Mutating a nanobody against ClpS

The target is the ATP-dependent Clp protease adapter protein ClpS from Actinomycetota.

Target sequence: MPTTLEPTQVAEPAADERVAEDHPWIVLVWNDPVNLMSYVTFVLQKLFGYSLEKATELMLDVHQKGRAVVANGTREQAEMHVFRLHEHGLWATMEKDGQDG

Starting nanobody, numbered sequentially along the chain: QVQLQESGGGLVQAGGSLRLSCAASGRTFSNYFFGWYRQAPGKEREFVATINSYGRTIYADSVKGRFTISRDNAKNTVYLQMNSLKPEDTAVYYCAASSPLRGGGSPTSPRGYSYWGQGTQVTVSS

Computed backbone of the complex, before any changes:
Amino acid sequence: MPTTLEPTQVAEPAADERVAEDHPWIVLVWNDPVNLMSYVTFVLQKLFGYSLEKATELMLDVHQKGRAVVANGTREQAEMHVFRLHEHGLWATMEKDGQDG
Amino acid sequence: QVQLQESGGGLVQAGGSLRLSCAASGRTFSNYFFGWYRQAPGKEREFVATINSYGRTIYADSVKGRFTISRDNAKNTVYLQMNSLKPEDTAVYYCAASSPLRGGGSPTSPRGYSYWGQGTQVTVSS
């Protein structure tokens, strides 16, 4: 289910409250030569709750394709994911998905 | 919006040491990835080292054990300590930066960095 719109916020410009929010931000993990493949798999399971099979698939994408999309969400959710990945020593970035509408 | 300025290049004898500095402007640099790249005449820009916001580092095999990247967030400065220099280290060295929250890319690819300094020449004589 997409993120529920909050009731009235203090006088800031905001997204339209009546539009169901999609999750336009993606979080990518990038290949690096320092981290072991098994460690990458472990972190993905720990942080995102993936099965071993799914975390391994994503890790192989990181290793073989250079990167993998490991999560999506709102800007704030993606930022939290990036910070947690960095805390665990992985190389992560976030970007807005090119599909806005 | 982000400006990078390298300094510390020069001429040094083989076996010697040199320390490069990269001064960055802006309060957002604590979250940035920083890298050092180098380019010799007629060659492509080559990855040297990168450091993330938590201090984790990656080095090119050719410099591993000889070069050390570090950062001082209080001074908004990134350093490259280069020891045991060889003539093949001769190049223009570039500092690069990218915000992981605004896109970016592979830490070892120049395409993963959005901001670049002007470069500083390092020449290692035999």
């Amino acid at each position: 289910m997409p993120t529920t719109l909050e009731p009235t916020q203090v006088a800031e410009p905001a997204a339209d409250e009546r539009v169901a929010e999609d999750h336009p931000w993606i979080v990518l993990v990038w290949n690096d030569p320092v981290n072991l493949m098994s460690y990458v798999t472990f972190v993905l399971q720990k942080l995102f709750g993936y099965s071993l099979e799914k975390a391994t698939e994503l890790m192989l994408d990181v290793h073989q394709k250079g990167r993998a999309v490991v999560a999506n969400g709102t800007r704030e959710q993606a930022e939290m994911h990036v910070f947690r990945l960095h805390e665990h020593g992985l190389w992560a970035t976030m970007e807005k998905d090119g599909q806005d509408g | 919006q982000v400006q990078l300025q390298e300094s510390g290049g020069g001429l040094v004898q083989a076996g010697g040491s040199l320390r490069l500095s990269c001064a960055a402007s802006g309060r957002t640099f604590s979250n940035y990835f920083f890298g050092w790249y180098r380019q010799a005449p007629g060659k492509e820009r080559e990855f040297v080292a990168t450091i993330n916001s938590y201090g984790r580092t990656i080095y090119a095999d050719s410099v591993k054990g000889r070069f050390t990247i570090s950062r001082d967030n209080a001074k908004n400065t990134v350093y490259l300590q280069m020891n045991s220099l060889k003539p093949e280290d001769t190049a223009v060295y570039y500092c690069a930066a990218s915000s992981p929250l605004r896109g970016g890319g592979s830490p070892t690819s120049p395409r993963g960095y959005s901001y670049w300094g002007q470069g500083t020449q390092v020449t290692v004589s035999s």

Every structure and binding outcome here comes from computation, not measurement.

The first candidate changes the binder's N to F at position 52, S to N at 53 and P to T at 107. N52 in CDR2 rests on target W91, S53 grazes target H86, and P107 in CDR3 lies against target W30 and W91. Predicted affinity decreases sharply, and no reliable pose emerges. Disturbed packing around W91 is a plausible cause.

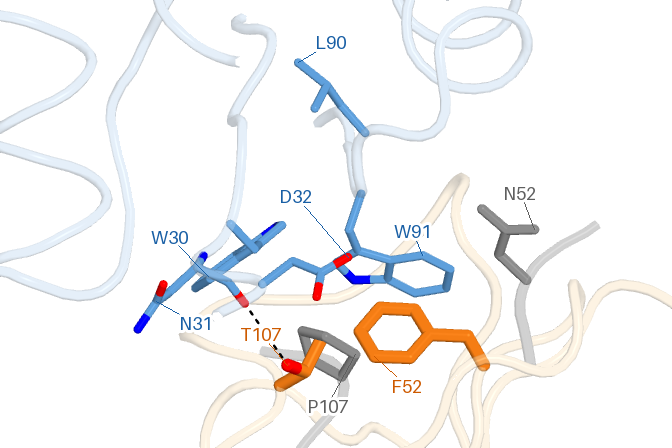
P to T at 107 and N to F at 52 near target W30 and W91, with old side chains gray, new ones orange and target residues blue. Throughout, dashed lines are the polar contacts of just the one model drawn; the discussion ignores those that don't recur across predictions.

Next come S to D at position 53, I to P at 58 and S to N at 106. Binder S53 skims target H86, I58 covers target D32, P33 and W91, and S106 meets target W30. Predicted affinity decreases, leaving the placement uncertain. Proline may distort the strand at 58, though its effect isn't isolated.

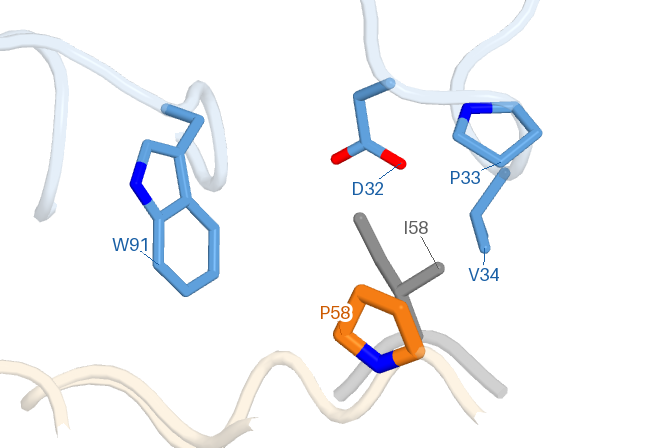
I to P at 58, beside target D32, P33 and W91.

Another candidate combines N to I at position 52, P to I at 100 and G to V at 105. N52 contacts target W91, and G105 brushes target W30 and T93. P100 in CDR3 sits against target V82, H86 and T93, with a backbone hydrogen bond to M94. The result is a large decrease in predicted affinity. Without a dependable pose, the three effects can't be separated.

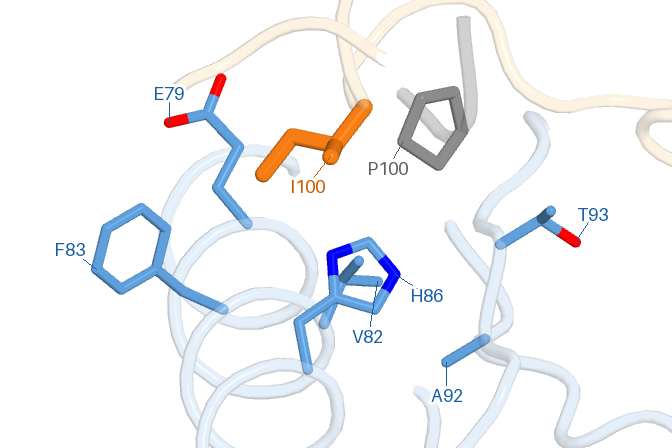
P to I at 100, near target V82, H86 and T93.

I to L at position 51 alters a CDR2 residue that only just reaches target W91. Predicted affinity is about unchanged, and the mutation isn't kept. Leucine makes the same marginal contact, which probably explains why.

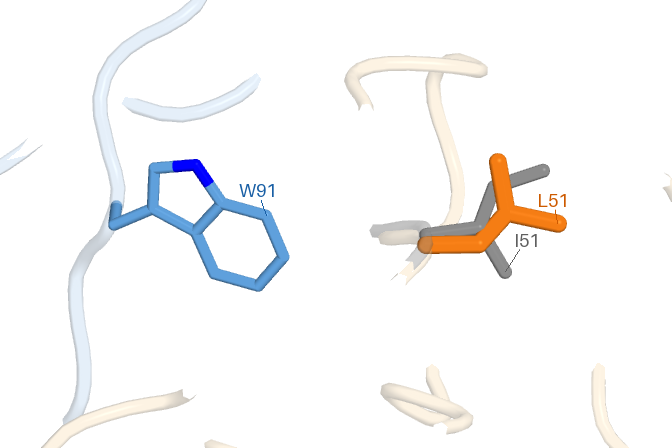
I to L at 51, with target W91.

N to F at position 52 now accompanies L to R at 101 and P to M at 107. Binder N52 and P107 share target W91, P107 also meets target W30, and L101 lies among target E79, V82, F83 and M94. Predicted affinity decreases steeply, with no trustworthy pose. Arginine may suit that largely nonpolar patch poorly, but either companion could be responsible.

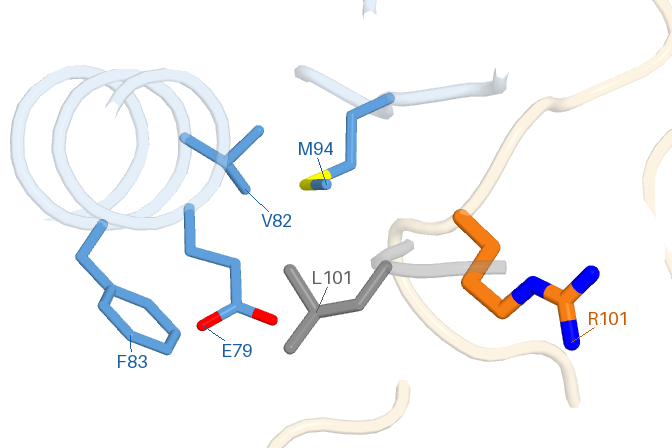
L to R at 101, overlaid on the earlier pose near target E79, V82, F83 and M94.

The next pair is T to F at position 50 and I to L at 58. Both original residues lean on target W91, and I58 also reaches target D32 and P33. Predicted affinity decreases greatly. The complex can't be placed reliably, perhaps because a phenyl ring needs more room than threonine leaves.

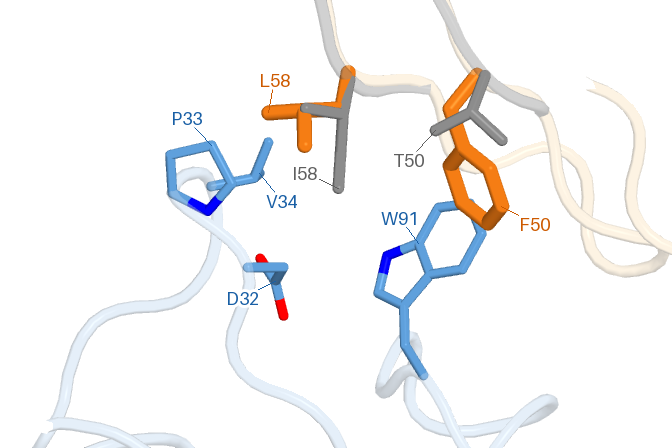
I to L at 58 and T to F at 50, overlaid on the earlier pose near target P33 and W91.

R to M at position 56 comes with G to Q at 103. R56 hydrogen bonds to target N35 and touches G89, while the backbone of binder G103 bonds to that of target M94. A large decrease in predicted affinity follows, without a clear pose. Methionine can't replace arginine's hydrogen bond, and losing glycine may strain CDR3.

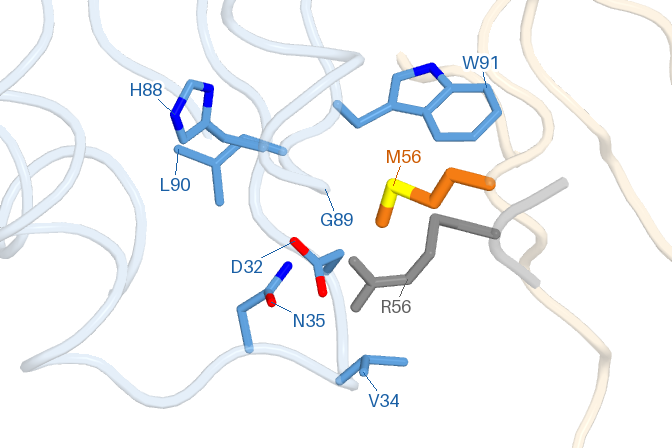
R to M at 56, near target N35 and G89.

T to D at position 50, on its own, replaces the threonine against target W91. Predicted affinity decreases and the pose becomes uncertain. Burying a carboxylate beside an indole ring is probably costly.

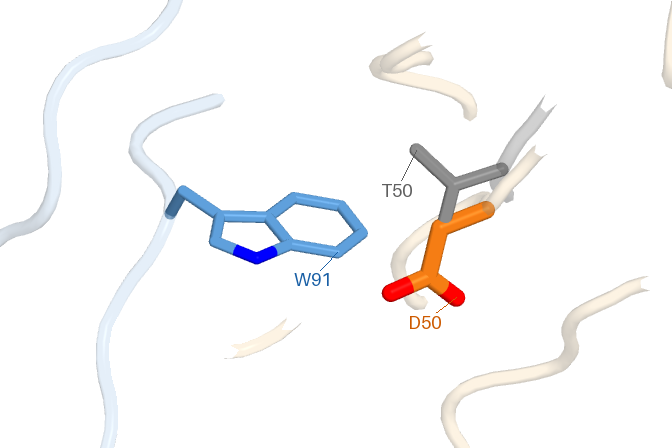
T to D at 50, beside target W91.

P to M at position 107 removes the proline resting on target W30 and W91. This alone decreases predicted affinity sharply. No convincing complex forms, suggesting that proline's rigid ring both shapes the loop and fits the aromatic surface.

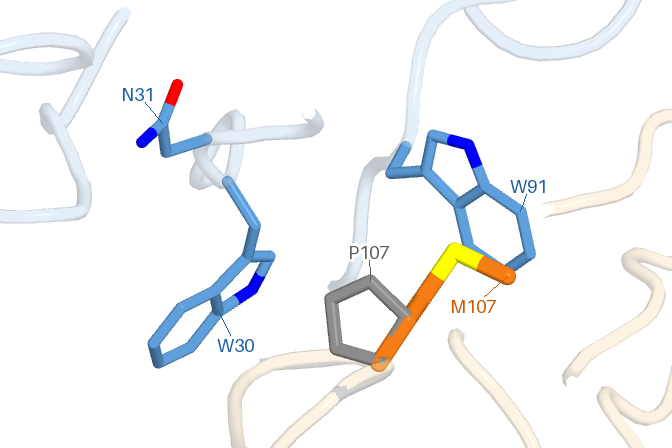
P to M at 107, overlaid on the earlier pose near target W30 and W91.

The following candidate has R to K at position 56, L to P at 101 and G to Y at 104. R56 engages target N35 and G89, L101 covers the patch around target V82 and M94, and G104 grazes target W30. Predicted affinity decreases heavily, with no reliable pose. Adding a proline while removing a glycine could reshape CDR3.

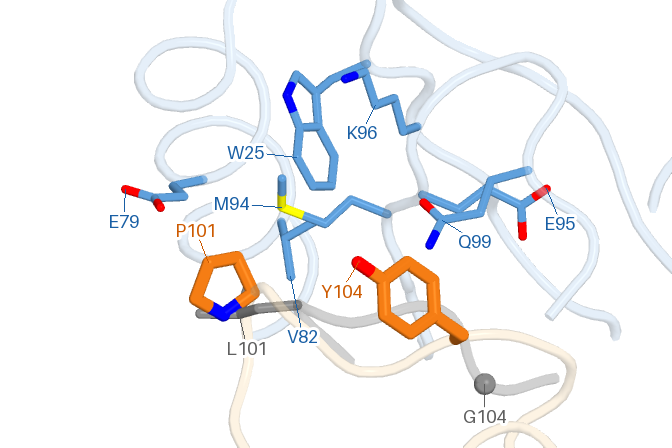
L to P at 101 and G to Y at 104, near target W25, V82 and M94.

L to F at position 101 swaps the leucine touching target E79, V82, F83 and M94. Predicted affinity holds roughly steady, so the starting sequence remains the best design so far. Phenylalanine meets the same residues, and binder R56 loses contact with target G89. The extra bulk apparently adds little.

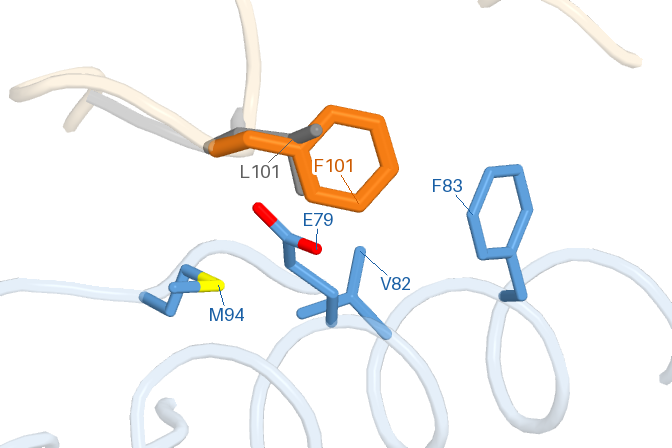
L to F at 101, among target E79, V82, F83 and M94.

Then come R to N at position 56, P to I at 100 and L to V at 101. R56 contacts target N35 and G89, P100 meets target V82, H86, T93 and M94, and L101 touches target E79, V82, F83 and M94. Predicted affinity increases greatly, and all three mutations carry forward.

Binder N56 now hydrogen bonds to the backbone of target H86 and E87 while touching G89. I100 keeps the packing against target V82 and the backbone bond to M94, and V101 lies against target W25 and M94. Elsewhere, binder N52 gains packing and a hydrogen bond with target H86, F33 shifts from target H86 to T93, and G103 loses its bond to target M94. The short asparagine plausibly suits the exposed backbone at the end of the target helix, although no mutation earns sole credit. Isoleucine at 100 also appears in an earlier losing candidate, so its companions evidently matter.

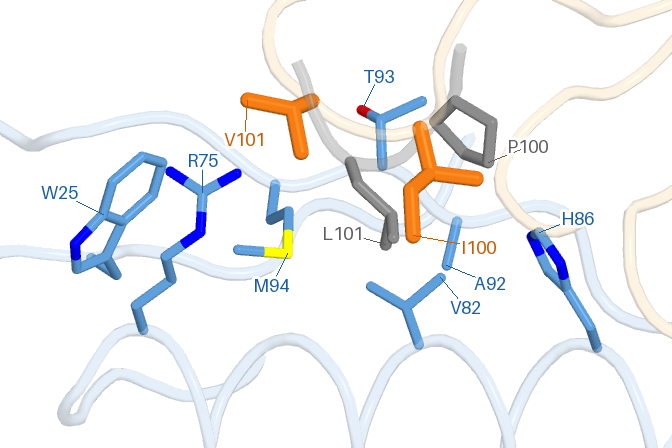
P to I at 100 and L to V at 101, near target W25, V82 and M94.

On this background, N to Y at position 56 joins G to M at 105. N56 bonds to the backbone of target H86 and E87, and G105 brushes target W30. Predicted affinity decreases sharply, with the pose unresolved. Tyrosine probably can't reproduce those close hydrogen bonds, and methionine may hinder the loop.

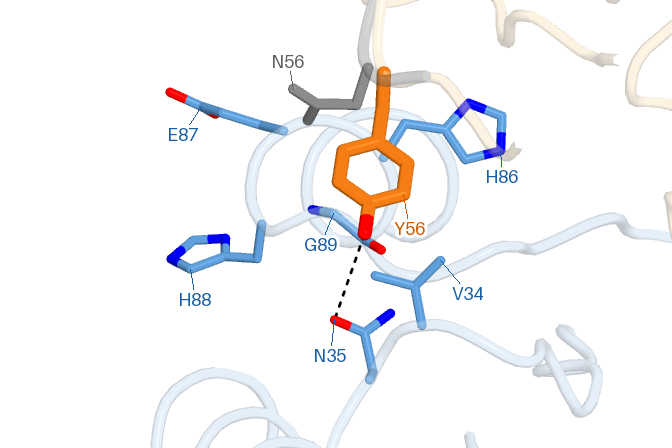
N to Y at 56, near target H86, E87 and G89.

I to V at position 51 and I to V at 100 each trim a carbon. I51 skims target W91, while I100 contacts target V82 and bonds to M94. Predicted affinity hardly moves, and both isoleucines stay. The valines preserve those contacts, so the extra carbons seem dispensable.

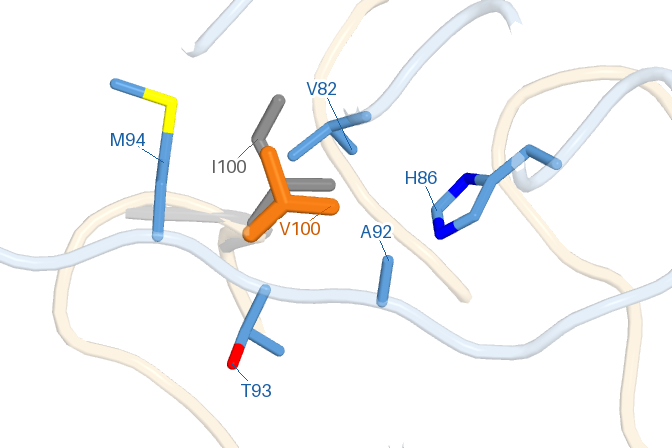
I to V at 100, beside target V82 and M94.

The next candidate carries F to Y at position 34, S to Y at 53 and P to I at 107. Binder F34 has no consistent target contact, S53 now hydrogen bonds to target H86, and P107 rests on target D32 and W91. There is a steep decrease in predicted affinity and no dependable pose. Losing either the serine's bonding or the proline's rigidity could explain it.

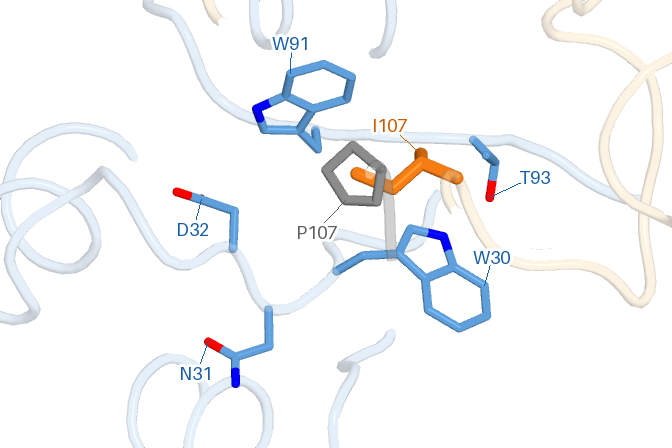
P to I at 107, near target W30, D32 and W91.

N to F at position 52 and S to Y at 53 replace two residues that hydrogen bond to target H86, with N52 also touching target W91. Predicted affinity decreases greatly. No credible pose remains, likely because aromatic rings crowd a snug polar site.

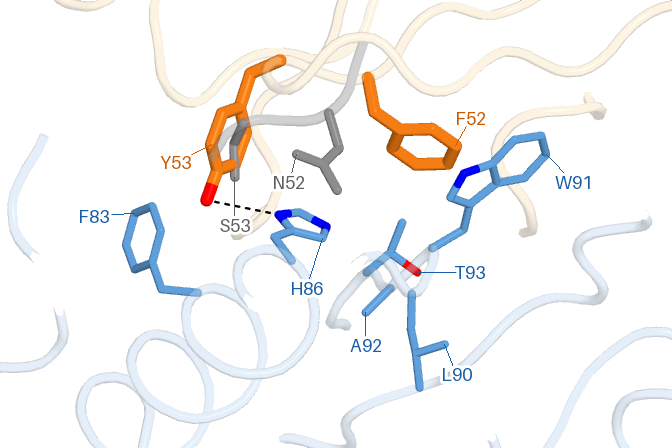
N to F at 52 and S to Y at 53, near target H86 and W91.

Y to K at position 54 is paired with S to R at 98. Y54 lies along target F83, H86 and E87, whereas S98 makes no lasting contact. Predicted affinity increases, making this the best design so far. K54 keeps the same neighbors, and R98 lightly brushes target W30 and T93. Binder F33 regains target H86 and I100 reaches target F83, though S53 loses its backbone bond to target H86 and N56 its bond to target E87. Added positive charge may complement acidic residues such as E87, but neither mutation is tested alone.

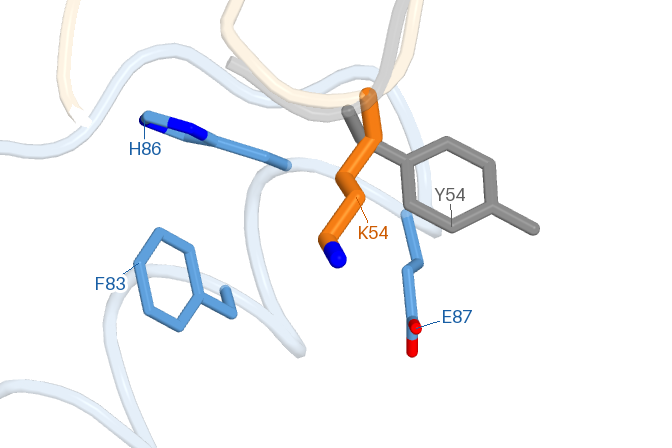
Y to K at 54, alongside target F83, H86 and E87.

S to F at position 53 comes with I to L at 58. S53 hydrogen bonds to target H86, and I58 spans target D32, P33, V34 and W91. Predicted affinity decreases sharply, without a reliable pose. Phenylalanine can't make serine's side-chain bond, and leucine's different branching may fit less well.

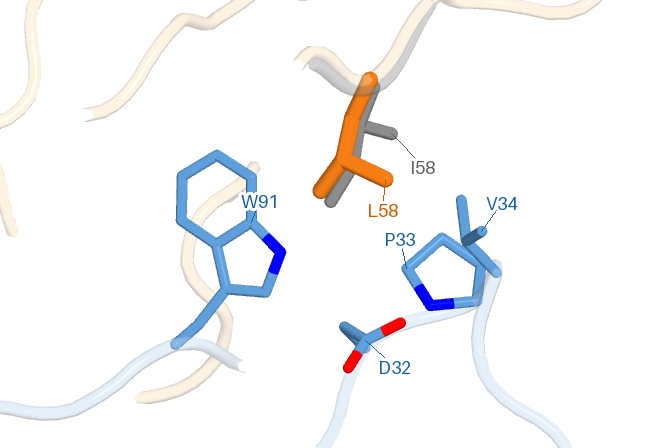
I to L at 58, overlaid on the earlier pose near target D32, P33, V34 and W91.

F to V at position 33 shrinks a CDR1 residue touching target H86, W91 and T93. Predicted affinity increases, and the mutation is kept. V33 contacts only target W91, but binder S53 recovers its backbone bond to target H86, and N56 its bond to target E87. The smaller side chain may let CDR2 settle against the helix.

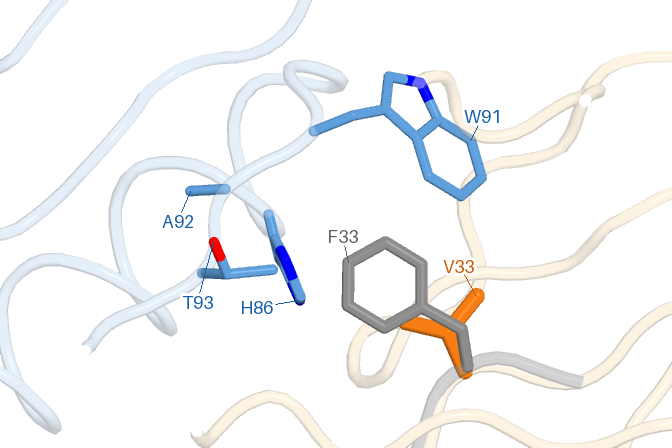
F to V at 33, near target H86, W91 and T93.

That candidate is the best overall, with a large increase in predicted affinity over the start. It carries V33, K54, N56, R98, I100 and V101.

Final sequence: QVQLQESGGGLVQAGGSLRLSCAASGRTFSNYVFGWYRQAPGKEREFVATINSKGNTIYADSVKGRFTISRDNAKNTVYLQMNSLKPEDTAVYYCAARSIVRGGGSPTSPRGYSYWGQGTQVTVSS

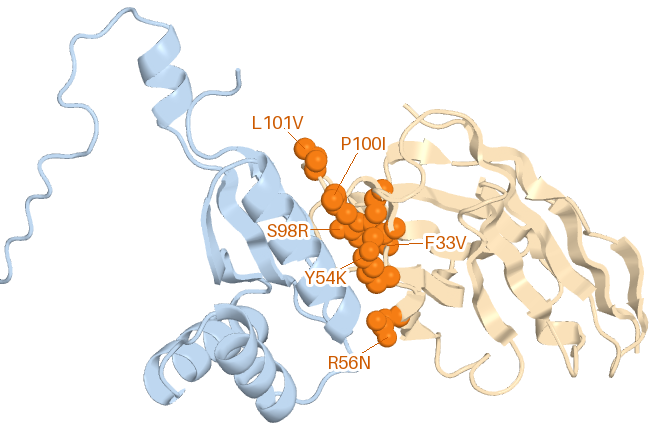
The final complex, with the target pale blue, the binder pale orange and side chains that differ from the start as orange spheres.

The predictions favor a binder that surrounds target W91 with compact side chains: V33, T50, N52, I58 and P107. At the end of the target helix, around H86 and E87, they favor small hydrogen-bonding residues at binder positions 52, 53 and 56, with K54 alongside, whose benefit is seen only together with R98. In CDR3, they favor branched nonpolar residues at 100 and 101 against target V82, F83, W25 and M94. Binder I100 and R102 hold the backbone of target M94, and R102 adds a salt bridge to target D100.

The clearest things to avoid are aspartate at binder position 50 and replacing P107, since single mutations there decrease predicted affinity. Aromatics at 50, 52, 53 or 56, replacements for I58 and loss of the glycines at 103 to 105 also look unfavorable, although that evidence comes only from combined mutations.